Substitutions in a nanobody against a Planctomycetaceae ABC transporter

The target was an ABC transporter from Planctomycetaceae, or possibly one domain of it.

Target sequence: MKFQLVLQFNGAVISDYDSLVDLESVLIDQIQVDGKTIVDGHDFGSSEMNLFMTVDDPAKVLSQIRTQIEHPLMNRFKAGYRPVSEDGFHAIWPESLHEFSIK

Starting nanobody: DVQLVESGGGLVQPGGSLRLSCAYSGSGYTLIEMDWYRQAPGKERELVAGILIDENLGADSTNYADSVKGRFTISRDSAKNTVYLQMNSLKPEDTAVYYCNAFVLYDDELYDYWGQGTQVTVSS

Predicted complex (target, then binder):
Amino acid sequence: MKFQLVLQFNGAVISDYDSLVDLESVLIDQIQVDGKTIVDGHDFGSSEMNLFMTVDDPAKVLSQIRTQIEHPLMNRFKAGYRPVSEDGFHAIWPESLHEFSIK
Amino acid sequence: DVQLVESGGGLVQPGGSLRLSCAYSGSGYTLIEMDWYRQAPGKERELVAGILIDENLGADSTNYADSVKGRFTISRDSAKNTVYLQMNSLKPEDTAVYYCNAFVLYDDELYDYWGQGTQVTVSS
């Protein structure tokens, strides 16, 4: 079963789009090589920026990202996931996050 | 809301030291990262040092701008709700207003909160 994992940044707070593109490239180079994760691209707007991934295990991949990737933006996101067959997201990061959605 | 109060700025000679403090307070948020920024006259605000708040990784992680590595140290005392910036071997180019910043999750949204700043002047 495949899931969509989303890393979401607040565009009103994070204005460095080049750093977000760099993070996406780092995820491709260091996480996608496991053969189970696909970095699907981004949706960068003025209020919300999203990085999309297709994964087998959202919690495991998020843990890999947070522990293995060294980048200035690694802890400046909230994250959610959903089974690719479903519309609703589950909040997964930070641990105190109650709801997650894409606007 | 998060309230931030900086202190410890002042006038110091080149080669001297200062310790900045940022007291944080408030409720209803999850603290993710505390940073020090600075802004010199006519220049953009720049990151000086940051400290990541993550109990699951064991110890707080720190990062520094290249221009201050080896001279400045960021630290946190969670019992006092305070972040510090120890500034050693100060240079005239360190002259700026220094701002404390808290990056938080509040009501399921991500925010930066800023202090009002404290002036640091390094001059003979």

All structures and binding changes here were computed, not measured.

Grafting L52A and D54L onto the starting nanobody, the first template, improved its predicted grip on the target. In CDR2, Ala52 kept little of leucine's contact with target Asn75, while Leu54 settled against target Trp93 and Pro94, where aspartate had found no lasting partner. Either reduced crowding or the new hydrophobic contact could have helped. This candidate became the template.

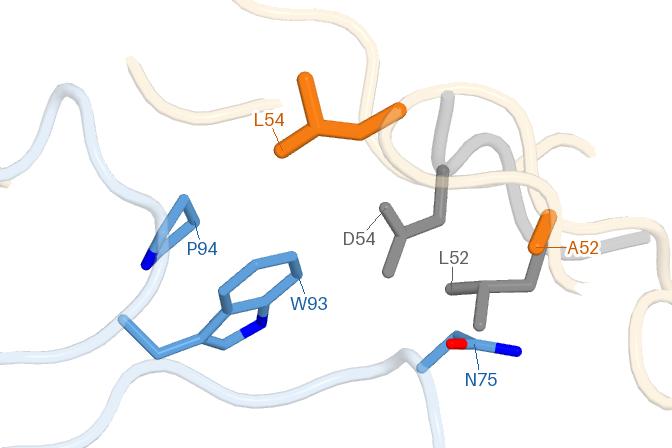
D54L and L52A by target Asn75, Trp93 and Pro94, with the old binder overlaid on the new pose (old side chains gray, new orange, target blue). Here and below, any dashes link polar atoms that lie close in one sampled model; the text follows the consensus of the predictions, so the two can differ.

Our model suggested that L57I with F103N severely hindered recognition of the target. CDR2 position 57 lost a faint contact with target Arg66 and Thr67. In CDR3, Asn103 still lay against target Arg76, but a small amide may have been a poor replacement for an aromatic face beside arginine. The template stayed.

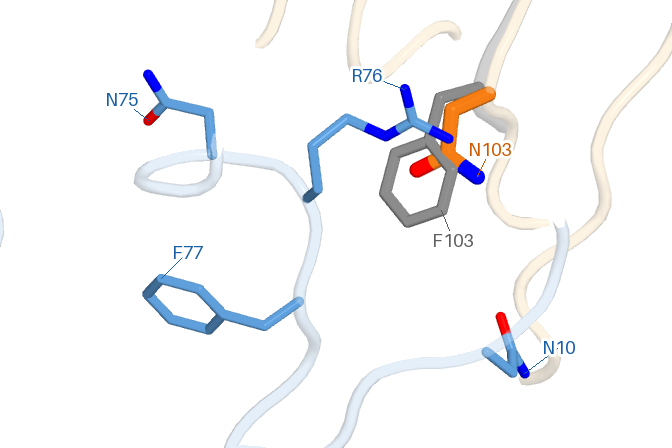
F103N with target Asn10, Asn75, Arg76 and Phe77.

With E33N, N101I and Y111W, the modelled binder appeared to bind less tightly. In CDR1, Asn33 hydrogen-bonded to target Asn75 but gave up glutamate's contact with Arg76. In CDR3, Ile101 no longer grazed that arginine, Asp112 lost its salt bridge to it, and Trp111 remained peripheral. Poorer engagement of target Arg76 was a plausible cause, and the candidate was dropped.

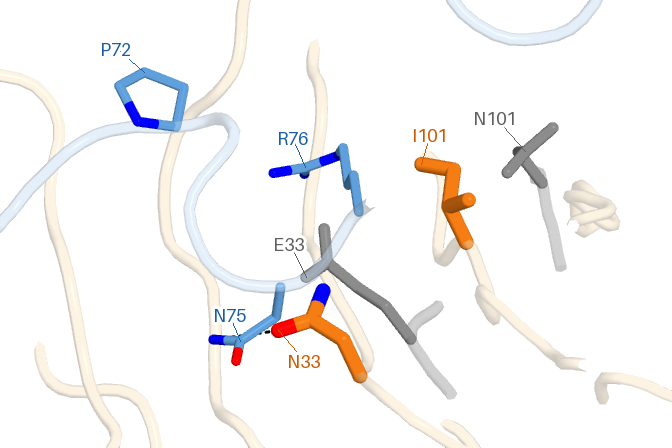
E33N and N101I with target Pro72, Asn75 and Arg76.

Grafting I32L and L54Y onto the template left its predicted grip about the same. CDR1 Leu32 met target Pro94 as isoleucine had. Binder Tyr54 preserved the contacts with target Trp93 and Pro94 and added a hydrogen bond to the backbone of Glu95, without evident net benefit. Neither was kept.

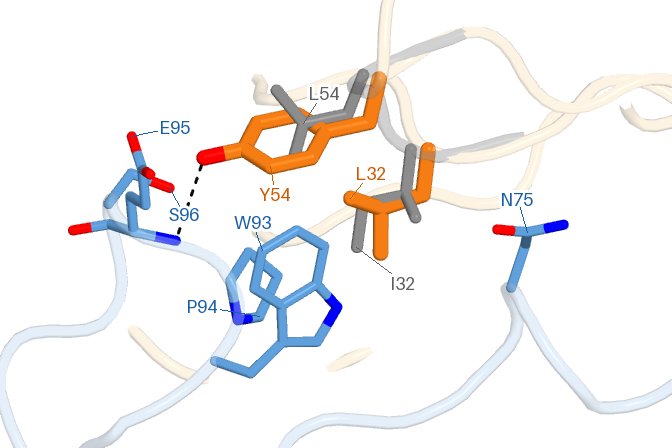
L54Y and I32L with target Trp93, Pro94 and Glu95.

Our model suggested that T30R, A52L and E109D together greatly hindered recognition. In the template, CDR1 Thr30 had hydrogen-bonded to target Ser96, Ala52 had skimmed target Asn75, and CDR3 Glu109 had paired with target Lys78. The candidate could not be placed reliably, so its contacts offered no explanation, and it was discarded.

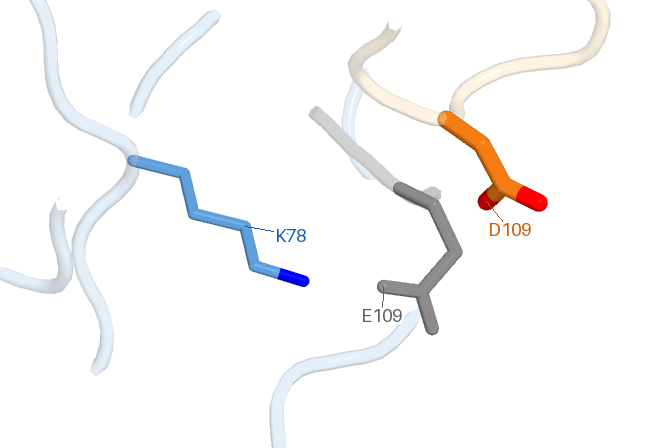
E109D by target Lys78, with the variant overlaid on the earlier pose.

With E33A, L54A and E109D, the binder was predicted to bind about as tightly. The alanines surrendered most contact with target Asn75, Arg76, Trp93 and Pro94, while the shorter Asp109 kept its salt bridge to target Lys78. The pose shifted, breaking binder Asp112's salt bridge but bringing Phe103 against target Val13 and Ile14 and bonding Asn56 to target Glu95. Gains perhaps offset losses, and the template stayed.

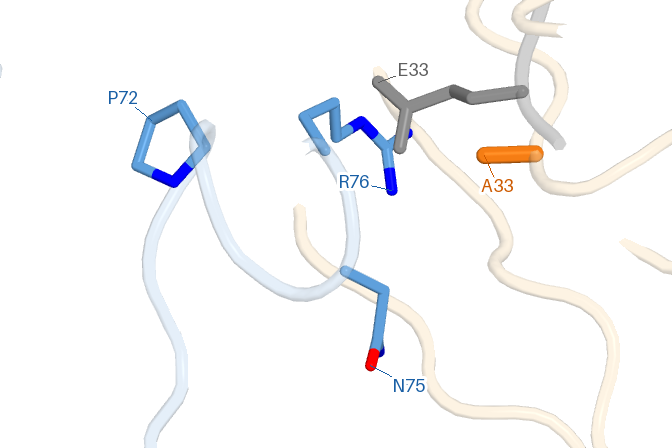
E33A with target Pro72, Asn75 and Arg76.

Grafting L57N, F103W and D108N onto the template greatly loosened its computed grip. The binder docked differently, with Trp103 on target Lys78, Pro94 and Leu97 instead of Arg76, and Asn57 unengaged. CDR3 Asp108 had bonded to target Lys78 and the backbone of His98 and Glu99, whereas Asn108 bonded to target Pro72 and Arg76. Extra bulk or lost charge may have dislodged the loop. Nothing was carried forward.

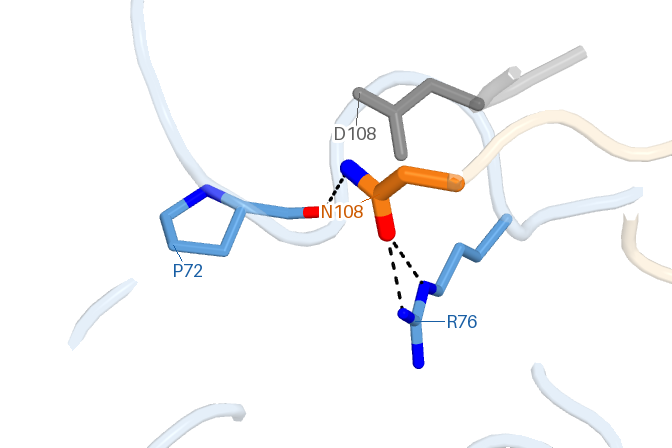
D108N by target Pro72 and Arg76, with the old binder overlaid on the new pose.

Our model suggested that I32V with E33A enhanced recognition. Binder Val32 met target Trp93 where isoleucine had met Pro94, and Ala33 kept contact with target Arg76 but not Asn75. As the pose shifted, binder Leu54 left target Trp93 and Pro94 for Thr67, and Phe103 gained target Val13 and Ile14. A slimmer CDR1 may have let the ring reach this hydrophobic patch. This candidate became the template.

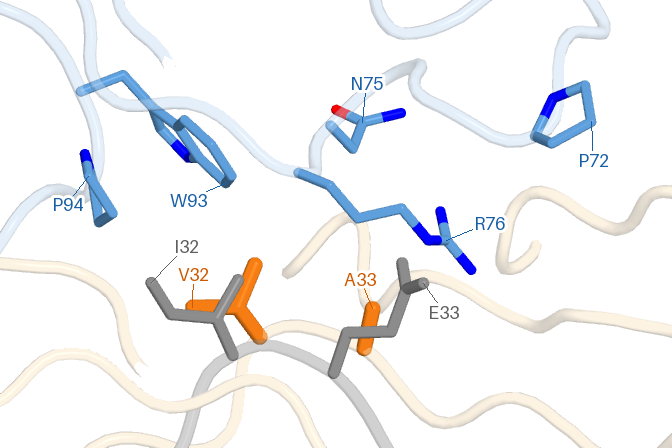
I32V and E33A with target Asn75, Arg76, Trp93 and Pro94.

With D108H and L110Y, the binder was expected to bind far less tightly. Its Asp108 had hydrogen-bonded to target His98 and Glu99, and nearby Leu110 had rested on target Phe77. The larger rings may not have fitted, though no dependable pose emerged to show this. Both were dropped.

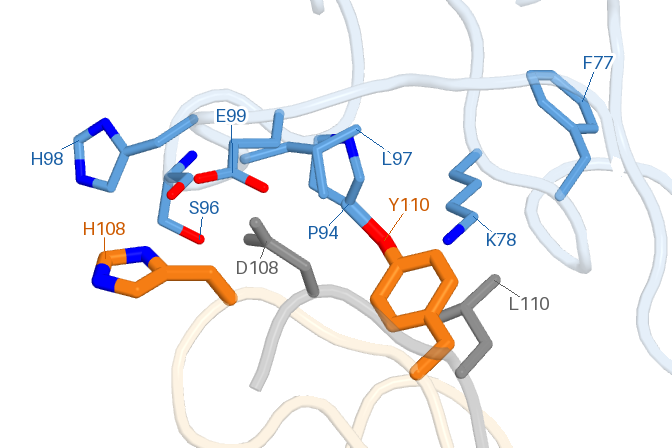
D108H and L110Y with target Phe77, Lys78, His98 and Glu99.

Grafting L54T and E55R onto the template sharply loosened its predicted grip. In CDR2, Leu54 had lain against target Arg66 and Thr67, while Glu55 had formed a salt bridge with target Arg66 and a hydrogen bond with Trp93. Both replacements moved toward target Glu95, and CDR1 lost several contacts. Reversing the charge beside an arginine was a likely contributor. The template stayed.

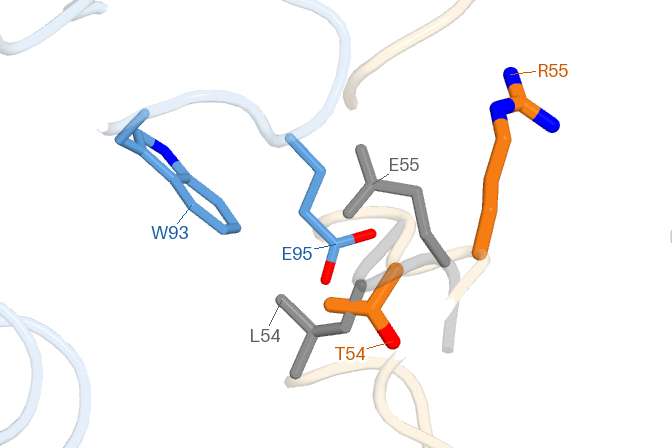
L54T and E55R by target Trp93 and Glu95, with the old binder overlaid on the new pose.

Our model suggested that D35N, I53F and D108G strongly hindered recognition, and the binder's placement became uncertain. CDR2 Ile53 had only brushed target Arg66, but CDR1 Asp35 had formed a salt bridge with target Arg76, and Asp108 had held the target's His98 loop. Losing those carboxylates seemed the likelier cause. The candidate was rejected.

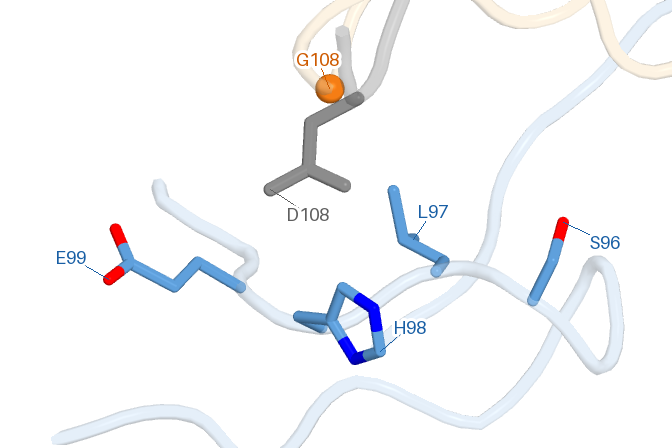
D108G with target Ser96, Leu97, His98 and Glu99.

With L105F, D108L and E109Q, the modelled binder appeared to bind much less tightly. In CDR3, Leu105 had covered target Pro94, Ser96 and Leu97, Asp108 had bonded to the same loop, and Glu109 had paired with target Lys78. In the shifted pose, none of the replacements held a stable contact, suggesting that hydrophobic bulk could not stand in for polar pairing. None was kept.

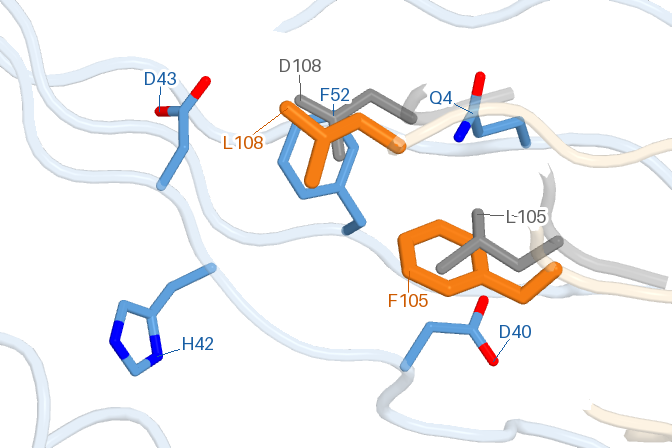
D108L and L105F with target Gln4, Asp40, His42, Asp43 and Phe52, with the old binder overlaid on the new pose.

Grafting D108Y and E109Q onto the template greatly loosened its predicted grip, and no trustworthy pose was found. The substitutions removed the acids facing target His98 and Lys78, which probably cost both hydrogen bonding and charge attraction. The template stayed.

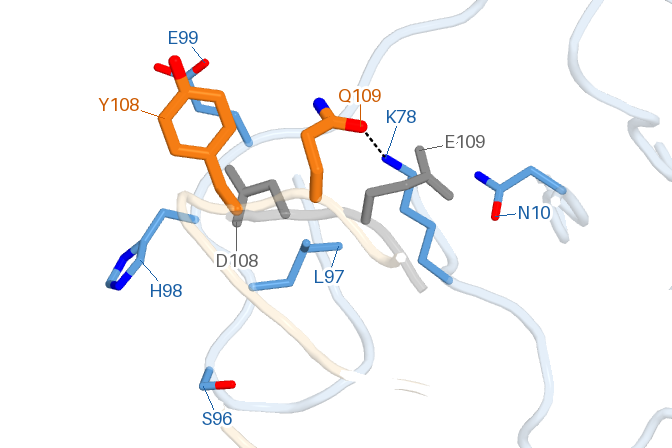
D108Y and E109Q with target Asn10, Lys78, His98 and Glu99.

Our model suggested that L31F, I53W and Y106K together enhanced recognition. Binder Trp53 hydrogen-bonded through its backbone to target Arg66, which isoleucine had only grazed. Positions 31 in CDR1 and 106 in CDR3 had no lasting target contact before or after. Loop shape may have changed, but the contacts did not reveal which substitution mattered. All three entered the template.

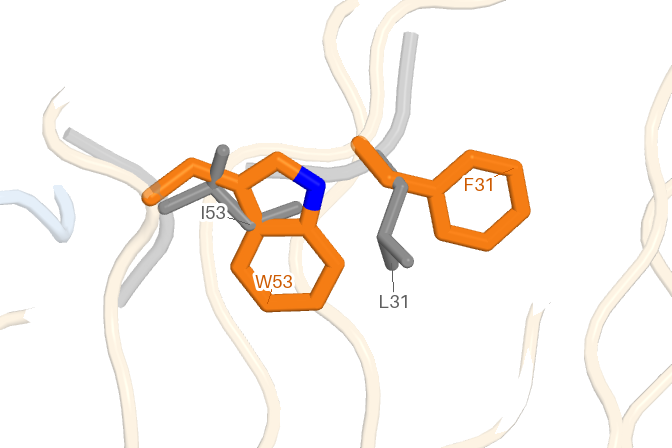
I53W and L31F, with no target residue close enough to be drawn.

With A52Q and L54F, the binder was predicted to bind far less tightly. Where alanine had simply rested on target Asn75, Gln52 hydrogen-bonded to it and to target Arg66, while Phe54 left target Arg66 and Thr67 for Trp93. The shift cost CDR1 its contacts with target Ser96, Trp93 and Arg76, apparently outweighing the new bonds. The candidate was dropped.

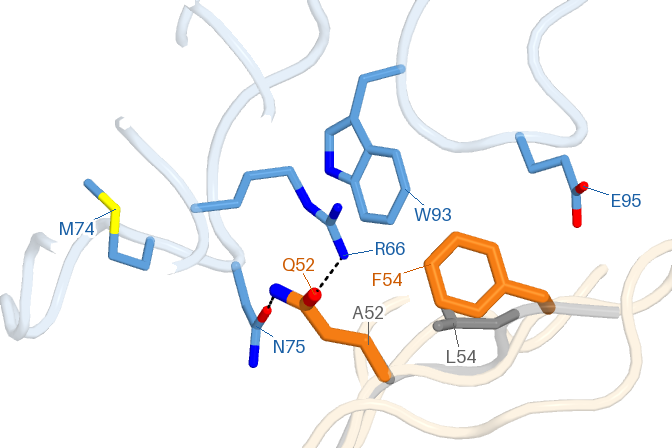
A52Q and L54F by target Arg66, Asn75 and Trp93, with the old binder overlaid on the new pose.

Grafting A52L and E55G onto the template severely loosened its computed grip. Binder Leu52 lay against target Trp93 instead of Asn75, and Gly55 lacked glutamate's bonds to target Arg66 and Trp93. The pose shifted and the same CDR1 contacts disappeared. Crowding, the lost salt bridge or both could have been responsible. Neither was kept.

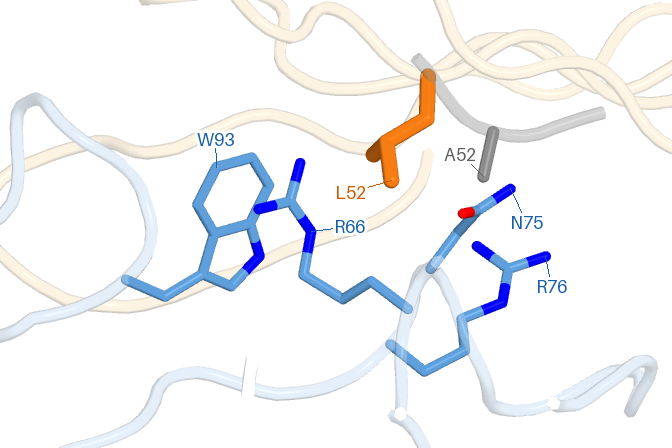
A52L with target Arg66, Asn75, Arg76 and Trp93.

Our model suggested that L54R with Y111Q did not appreciably affect recognition. Binder Arg54 kept leucine's contact with target Thr67, bonded to the backbone of Arg66 and formed a salt bridge with Glu70, while Gln111 stayed peripheral. Elsewhere, framework Leu47 lost target Pro72 and Glu109 lost target Asn10, possibly cancelling the gains. The template stayed.

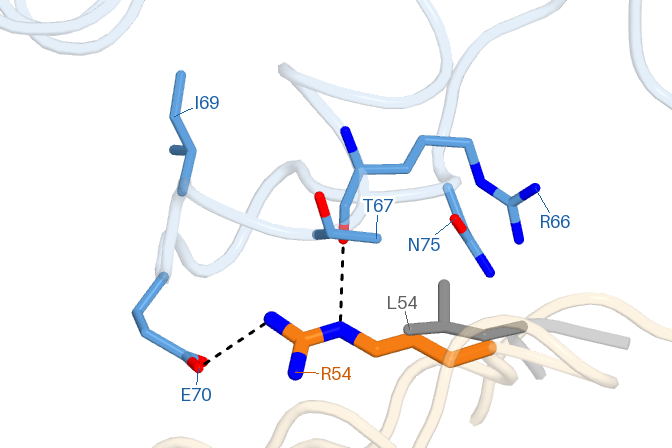
L54R with target Arg66, Thr67 and Glu70.

The best design carried L31F, I32V, E33A, L52A, I53W, D54L and Y106K, and was predicted to bind far better than the starting nanobody.

Final sequence: DVQLVESGGGLVQPGGSLRLSCAYSGSGYTFVAMDWYRQAPGKERELVAGIAWLENLGADSTNYADSVKGRFTISRDSAKNTVYLQMNSLKPEDTAVYYCNAFVLKDDELYDYWGQGTQVTVSS

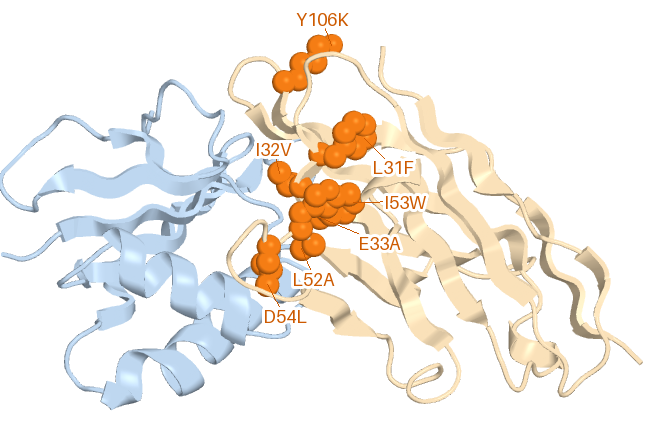
The final complex, with the target pale blue, the binder pale orange and side chains that differ from the start as orange spheres.

Because substitutions always came in groups, preferences at single positions remained inferences. In CDR3, the predictions favored Asp108 against the target's His98 loop, an acid at 109 for target Lys78, and Phe103 against target Val13, Ile14 and Arg76. Binder Leu105 and Leu110 supplied hydrophobic contact with target Leu97 and Phe77, respectively.

In CDR1, they favored small side chains at 32 and 33 together, alongside Thr30 bonded to target Ser96 and Asp35 paired with target Arg76. In CDR2, they favored alanine at 52 beside target Asn75, with Glu55 and the Trp53 backbone engaging target Arg66. Binder position 54 was more permissive, as candidates with tyrosine, alanine or arginine there roughly matched their leucine templates.

The changes to avoid, by these predictions, were replacing binder Asp108, Glu55 or Phe103, enlarging Ala52, and adding hydrogen bonds at the price of displacing CDR1.